# Mutations in a nanobody modelled against OPG204

The target was a protein annotated as soluble interferon alpha/beta receptor OPG204, from Acanthomorphata, possibly a single domain of it.

Target sequence: MCSSVSQDDSPKIFGPRYVRIKAHPGEQLFLHCEAFANPKDVTLIYWLVNGSFPEDLLCSDRIVESEESTLDNGAVLQRSLMLKNVTSEDFKSNFTCVVTNAAGMTQKNILLVARGKKRKHFTSRQ

Starting nanobody: QVKLQESGGGLVQPGESLTLSCAVSVRINDDQSSGWYRQAPGKQREMVASIFPYGIPEYLDSVKGRFTVSRDNTKNTVKLQMNSLKPEDTAIYYCNARFRVKSLRRKYWGQGTQVTVSS

The target's site combined a largely hydrophobic patch (Val42, Leu44, Tyr46, Leu48 and Phe53), an acidic helix bearing Glu55 and Asp56, and a charged stretch of Glu65, Glu67 and Glu68 near Arg79. Thr100, Asn101 and Ala102 completed it. Both chains are numbered sequentially, without an antibody numbering scheme.

All structures and changes in binding were computed, not measured. Each step mutated the best design so far and was compared with it.

## CDR3 and CDR1

Given Ser103Gly/Arg105Phe in step 1, the model expected diminished binding. The binder's Ser103 had hydrogen-bonded to target Glu67, Glu68 and Arg79, while its Arg105 had formed salt bridges with target Glu55 and Glu65. The mutant could not be placed reliably and was dropped. Phenylalanine cannot pair with acids, a plausible cost, although the mutations were not separated here.

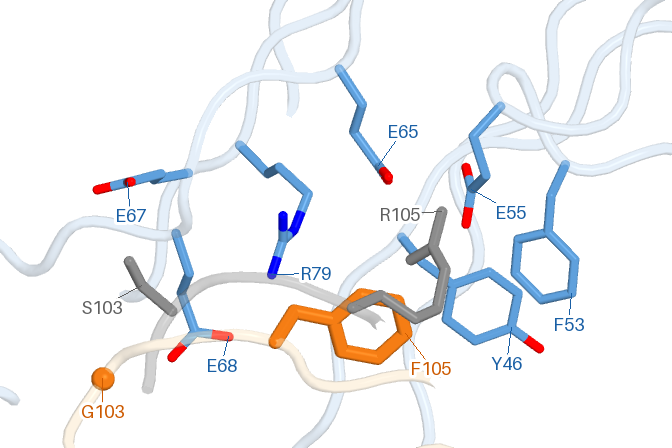
Ser103Gly/Arg105Phe near target Glu55, Glu65, Glu67, Glu68 and Arg79, with old side chains in gray, new ones in orange and target residues in blue. Only one of the repeated predictions is pictured each time, with dashes for its possible hydrogen bonds; some don't hold up in repeat predictions, and the text doesn't count them.

In step 2, binding was evaluated for Asp31Glu, which was predicted to help. The aspartate had only grazed target Leu44, whereas the glutamate rested against target Val42. Its extra methylene probably supplied the reach, and it was kept.

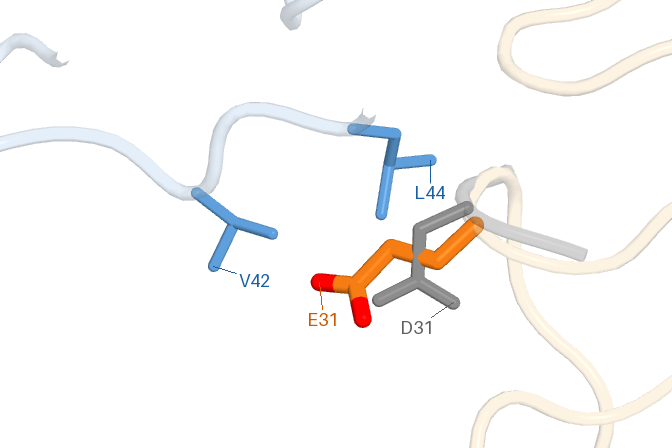
Asp31Glu beside target Val42 and Leu44.

## CDR2 and accompanying CDR3 positions

The Pro53Val/Lys107Thr mutant of step 3 was expected to bind far less avidly and was discarded. The binder's Pro53 had lain against target Leu44 and Tyr46, and its Lys107 had paired with target Asp56. No dependable complex emerged, and either loss could have contributed.

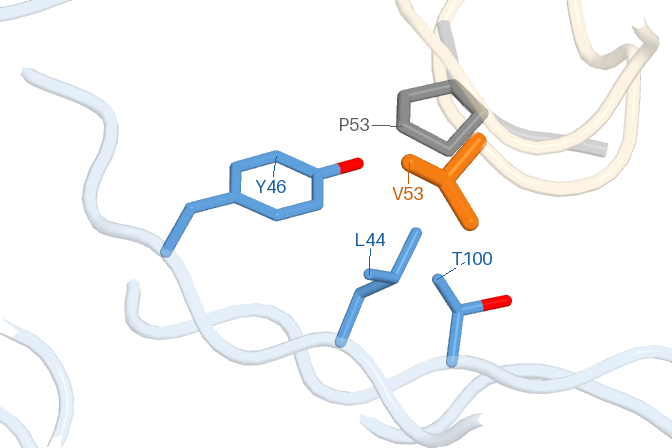
Pro53Val, laid onto the earlier design's pose, with target Leu44, Tyr46 and Thr100.

Given Pro53Ile alone in step 4, the model expected greatly diminished binding. It found no convincing placement, so proline stayed. Hydrophobicity was apparently insufficient beside target Leu44 and Tyr46, where the compact proline ring may both fit the surface and fix the shape of CDR2.

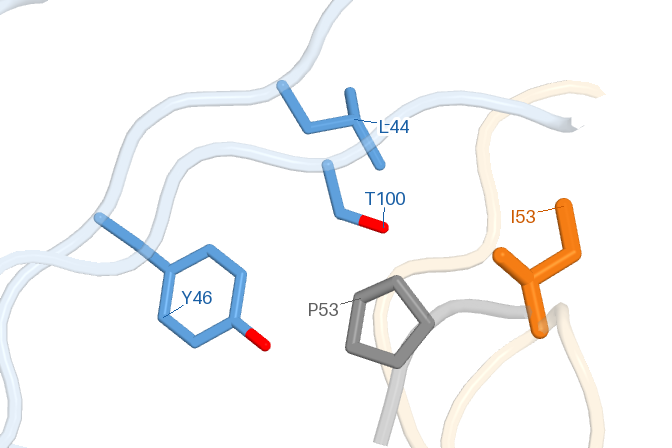
Pro53Ile, laid onto the earlier design's pose, with target Leu44, Tyr46 and Thr100.

Step 5 evaluated Tyr54Phe, which helped predicted binding and was retained. The ring still touched target Leu44, Asn101 and Ala102, and now also met Thr100. The tyrosine hydroxyl had shown no hydrogen bond to the target, so removing it may have allowed closer packing without burying an unpaired polar group.

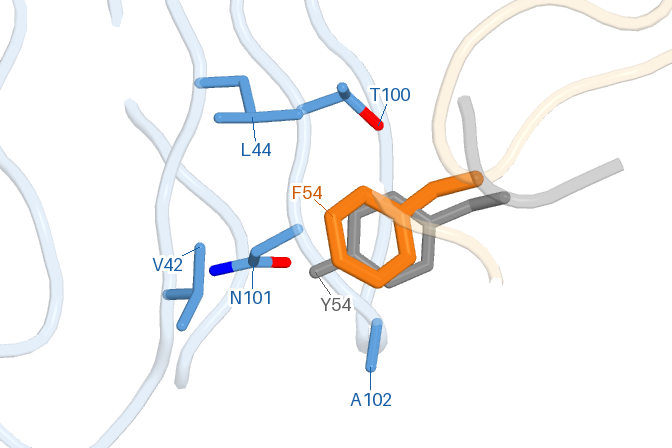
Tyr54Phe among target Leu44, Thr100, Asn101 and Ala102.

The Phe52Leu/Arg98Gly/Ser103Asp mutant of step 6 was predicted to bind much less avidly and was set aside. The binder's Phe52 had covered target Tyr46, Leu48 and Phe53, and its Arg98 had formed salt bridges with target Glu55 and Asp56. The mutations removed that ring and that charge and introduced an acid near target Glu68. The resulting pose was uncertain, and no single cause could be assigned.

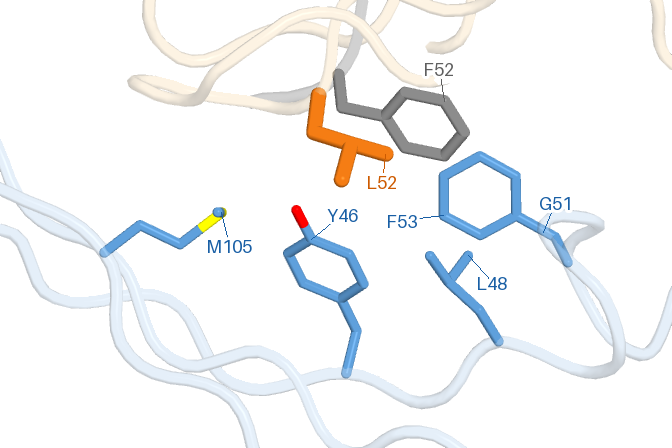
Phe52Leu with target Tyr46, Leu48 and Phe53.

Given Phe52Ser alone in step 7, expected binding was sharply diminished. The mutant had no trustworthy pose, and phenylalanine remained. A small polar side chain would presumably leave target Tyr46, Leu48 and Phe53 poorly covered.

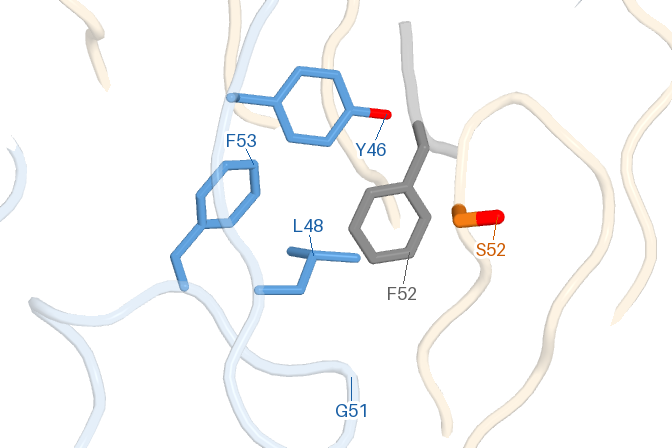
Phe52Ser with target Tyr46, Leu48 and Phe53.

## The hydrophobic patch and the charged stretch

Step 8 evaluated Glu31Trp, which hurt predicted binding badly and was dropped. The tryptophan gave up target Val42 and scarcely reached Leu44. The binder's Pro53 lost target Leu44 and Tyr46, and its Phe54 also left Leu44. New contacts, from binder Phe54 to target Gly104 and from binder Arg100 to the backbone of target Thr43, did not compensate. The bulky indole seemed to have displaced CDR2.

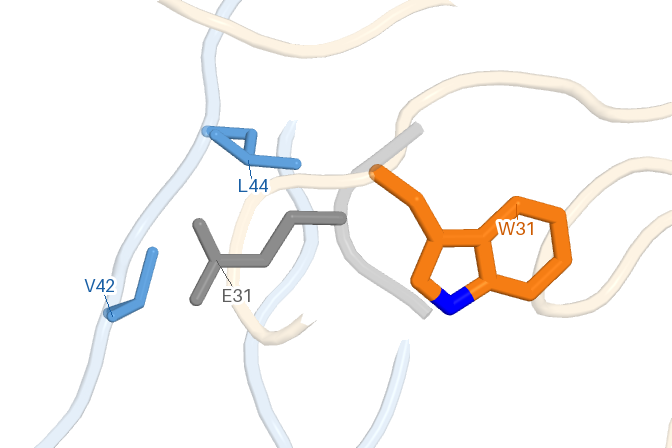
Glu31Trp beside target Val42 and Leu44.

The Ser103Gly mutant of step 9 was expected to bind about as well as the best design so far, and was not adopted. Glycine lost the packing against target Glu68 but preserved the backbone hydrogen bonds to Glu68 and Arg79. This position thus appeared to work mainly through its main chain, pointing to Arg105Phe as the likelier liability in step 1.

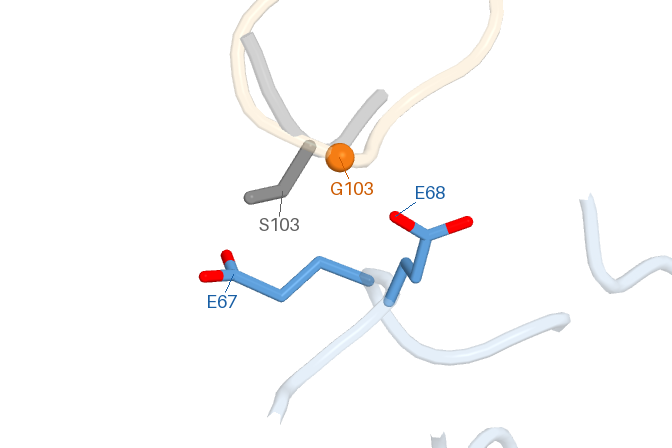
Ser103Gly beside target Glu67 and Glu68.

Given Ser33Trp/Leu104Asn/Lys107Ser in step 10, the model expected improved binding, and all three were carried forward. The binder's Ser33 had touched only target Phe53, whereas Trp33 extended across Leu44, Tyr46 and Phe53. Its Asn104 stayed against target Glu67, as leucine had, while Ser107 relinquished the lysine's contacts with target Glu55 and Asp56. Binder Pro53 also lost target Tyr46, and binder Phe54 lost target Leu44. Broader aromatic packing was a plausible source of the gain, but no variant isolated it.

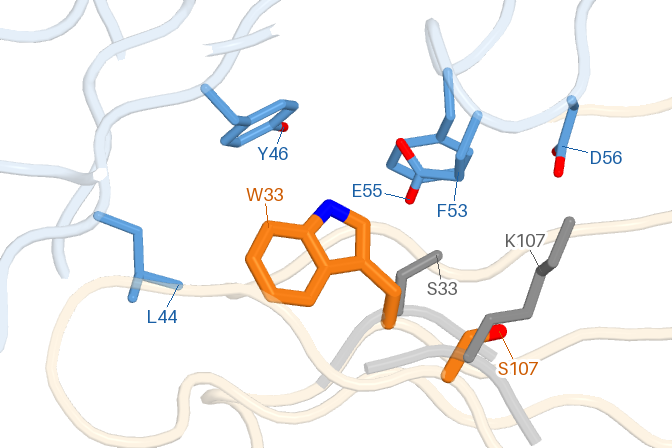
Ser33Trp and Lys107Ser with target Leu44, Tyr46, Phe53, Glu55 and Asp56.

Step 11 evaluated Glu31Val, which was predicted to hurt binding greatly and was discarded. The mutant could not be positioned with confidence. Short, branched valine may have lacked the reach that brought glutamate to target Val42.

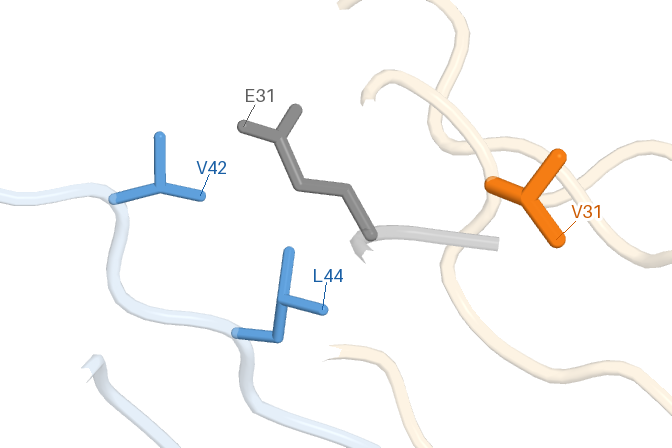
Glu31Val beside target Val42 and Leu44.

The Phe52Trp/Ser103His mutant of step 12 was expected to bind less avidly and was not kept. The binder's Trp52 retained target Tyr46 and Leu48 and added Phe53, while binder Phe54 regained target Leu44. His103 preserved the backbone bonds to target Glu68 and Arg79 but replaced serine's hydrogen bond to target Glu67 with simple packing. These contacts did not clearly explain the decline.

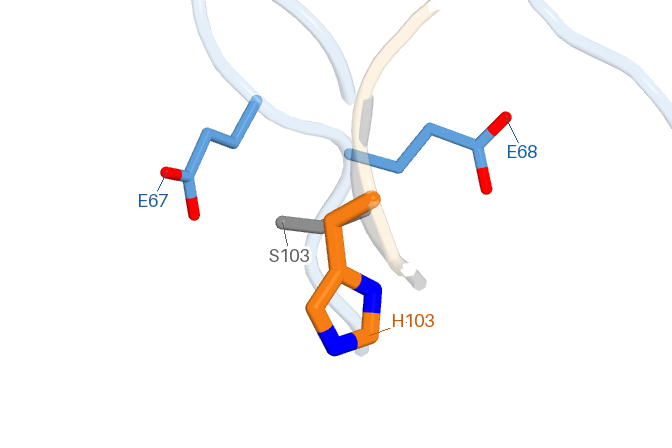
Ser103His beside target Glu67 and Glu68.

## The CDR3 arginines and nearby loops

Given Arg100Tyr/Ser103Gly/Arg105Tyr in step 13, the model expected far weaker binding. No reliable pose was obtained, and the mutant was dropped. The binder's Arg100 had leaned on target Leu44 and paired with Glu68, and its Arg105 had paired with target Glu55 and Glu65. Since Ser103Gly had been tolerated earlier, losing one or both arginines was the likelier cause.

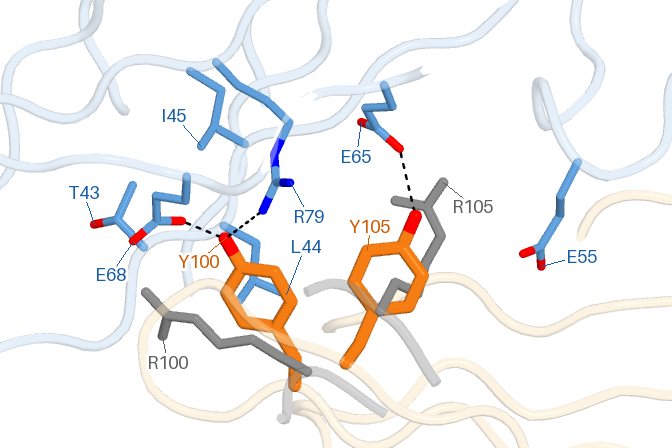
Arg100Tyr and Arg105Tyr near target Leu44, Glu55, Glu65, Glu68 and Arg79.

Step 14 evaluated Arg105Met alone, which hurt predicted binding severely. The complex was again poorly defined, and arginine stayed. Methionine is long enough that it might still touch target Phe53, but it cannot form salt bridges with Glu55 and Glu65. Together with the phenylalanine and tyrosine variants, this suggested a need for positive charge, even with target Arg79 close by.

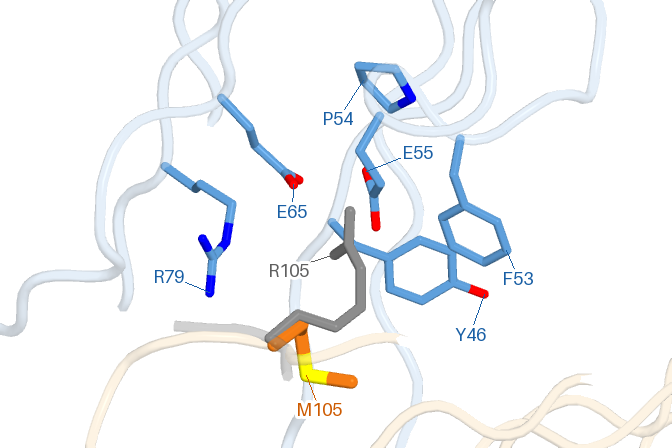
Arg105Met among target Phe53, Glu55, Glu65 and Arg79.

The Ile56Glu/Ser103Gly mutant of step 15 was predicted to bind more avidly and became the best design so far. Binder position 56 had no persistent target contact before or after. Gly103 kept its backbone bond to target Arg79 but lost serine's contacts with Glu67 and Glu68. The binder's Arg105 no longer sat close to target Arg79, which may have eased repulsion. Ser103Gly alone had made little difference in an earlier design, but neither mutation was isolated in this one.

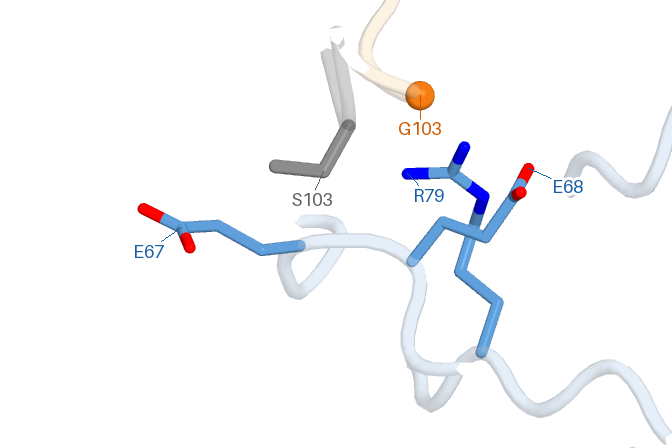
Ser103Gly with target Glu67, Glu68 and Arg79.

Given Pro53Val/Arg98Lys in step 16, expected binding was greatly diminished, and the mutant was discarded without a credible pose. Lysine preserved the charge facing target Glu55 and Asp56, though not the flat guanidinium group that may suit target Phe53. Because every earlier replacement of binder Pro53 had also fared poorly, the cost of lysine itself remained unknown.

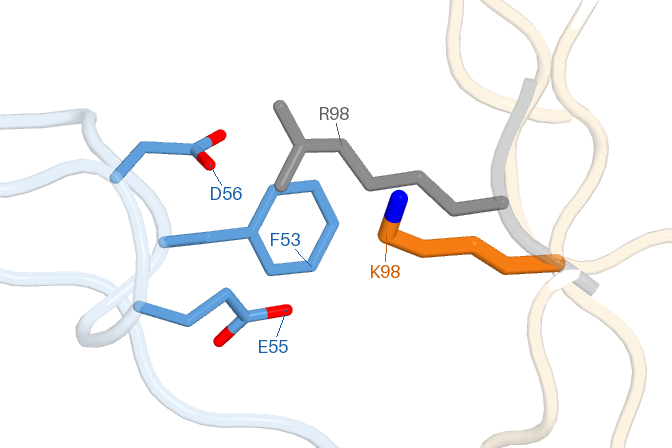
Arg98Lys with target Phe53, Glu55 and Asp56.

Step 17 evaluated Glu31Val in the updated design, where it again hurt predicted binding markedly and was dropped. Valine left target Val42 and only brushed Leu44. The binder's Pro53 lost target Leu44, and its framework residues Tyr37 and Gln44 lost target Asp56 and Leu58, respectively, suggesting a shift of the whole nanobody.

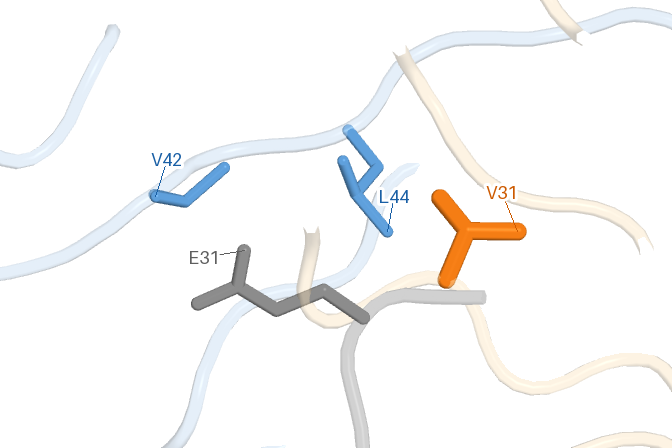
Glu31Val with target Val42 and Leu44.

## The complete interface

The best design overall came from step 15 and carried Asp31Glu/Ser33Trp/Tyr54Phe/Ile56Glu/Ser103Gly/Leu104Asn/Lys107Ser. It was predicted to bind far better than the starting nanobody, with a confidently modelled interface.

Final sequence: QVKLQESGGGLVQPGESLTLSCAVSVRINDEQWSGWYRQAPGKQREMVASIFPFGEPEYLDSVKGRFTVSRDNTKNTVKLQMNSLKPEDTAIYYCNARFRVKGNRRSYWGQGTQVTVSS

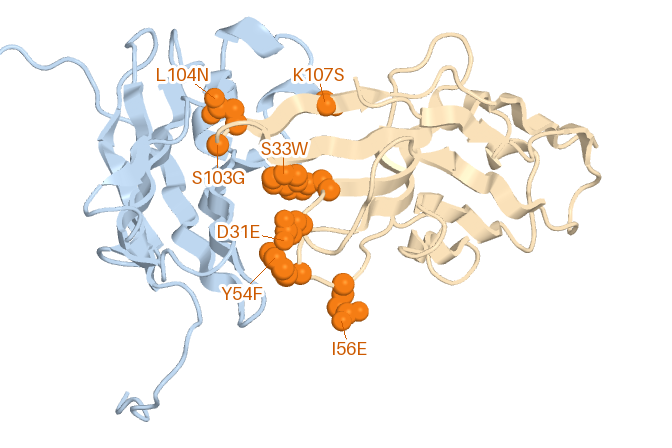
The final complex, with the target in pale blue, the binder in pale orange and side chains differing from the start as orange spheres.

Over the target's hydrophobic patch, the predictions favored aromatic and compact side chains: binder Trp33 and Phe52 around target Tyr46 and Phe53, and binder Pro53 on target Leu44. At the patch's edges, they favored a long, unbranched Glu31 reaching target Val42, and phenylalanine over tyrosine at binder position 54, against target Thr100, Asn101 and Ala102.

Opposite the target's acids, they favored arginines: binder Arg98 for Glu55 and Asp56, Arg100 for Glu68, and Arg105 for Glu55 and Glu65. Only the last was tested alone. Binder position 103 accommodated serine or glycine, with its backbone bonded to target Arg79, and binder Asn104 ultimately hydrogen-bonded to Arg79 and the Glu68 backbone. Binder Lys107 appeared dispensable alongside the other step 10 mutations, while framework Tyr37 and Gln44 made contacts that were never tested by mutation.

The predictions argued against bulky or branched hydrophobic residues at binder position 31, a small polar residue at 52, branched replacements for Pro53, and loss of the positive charge at 105.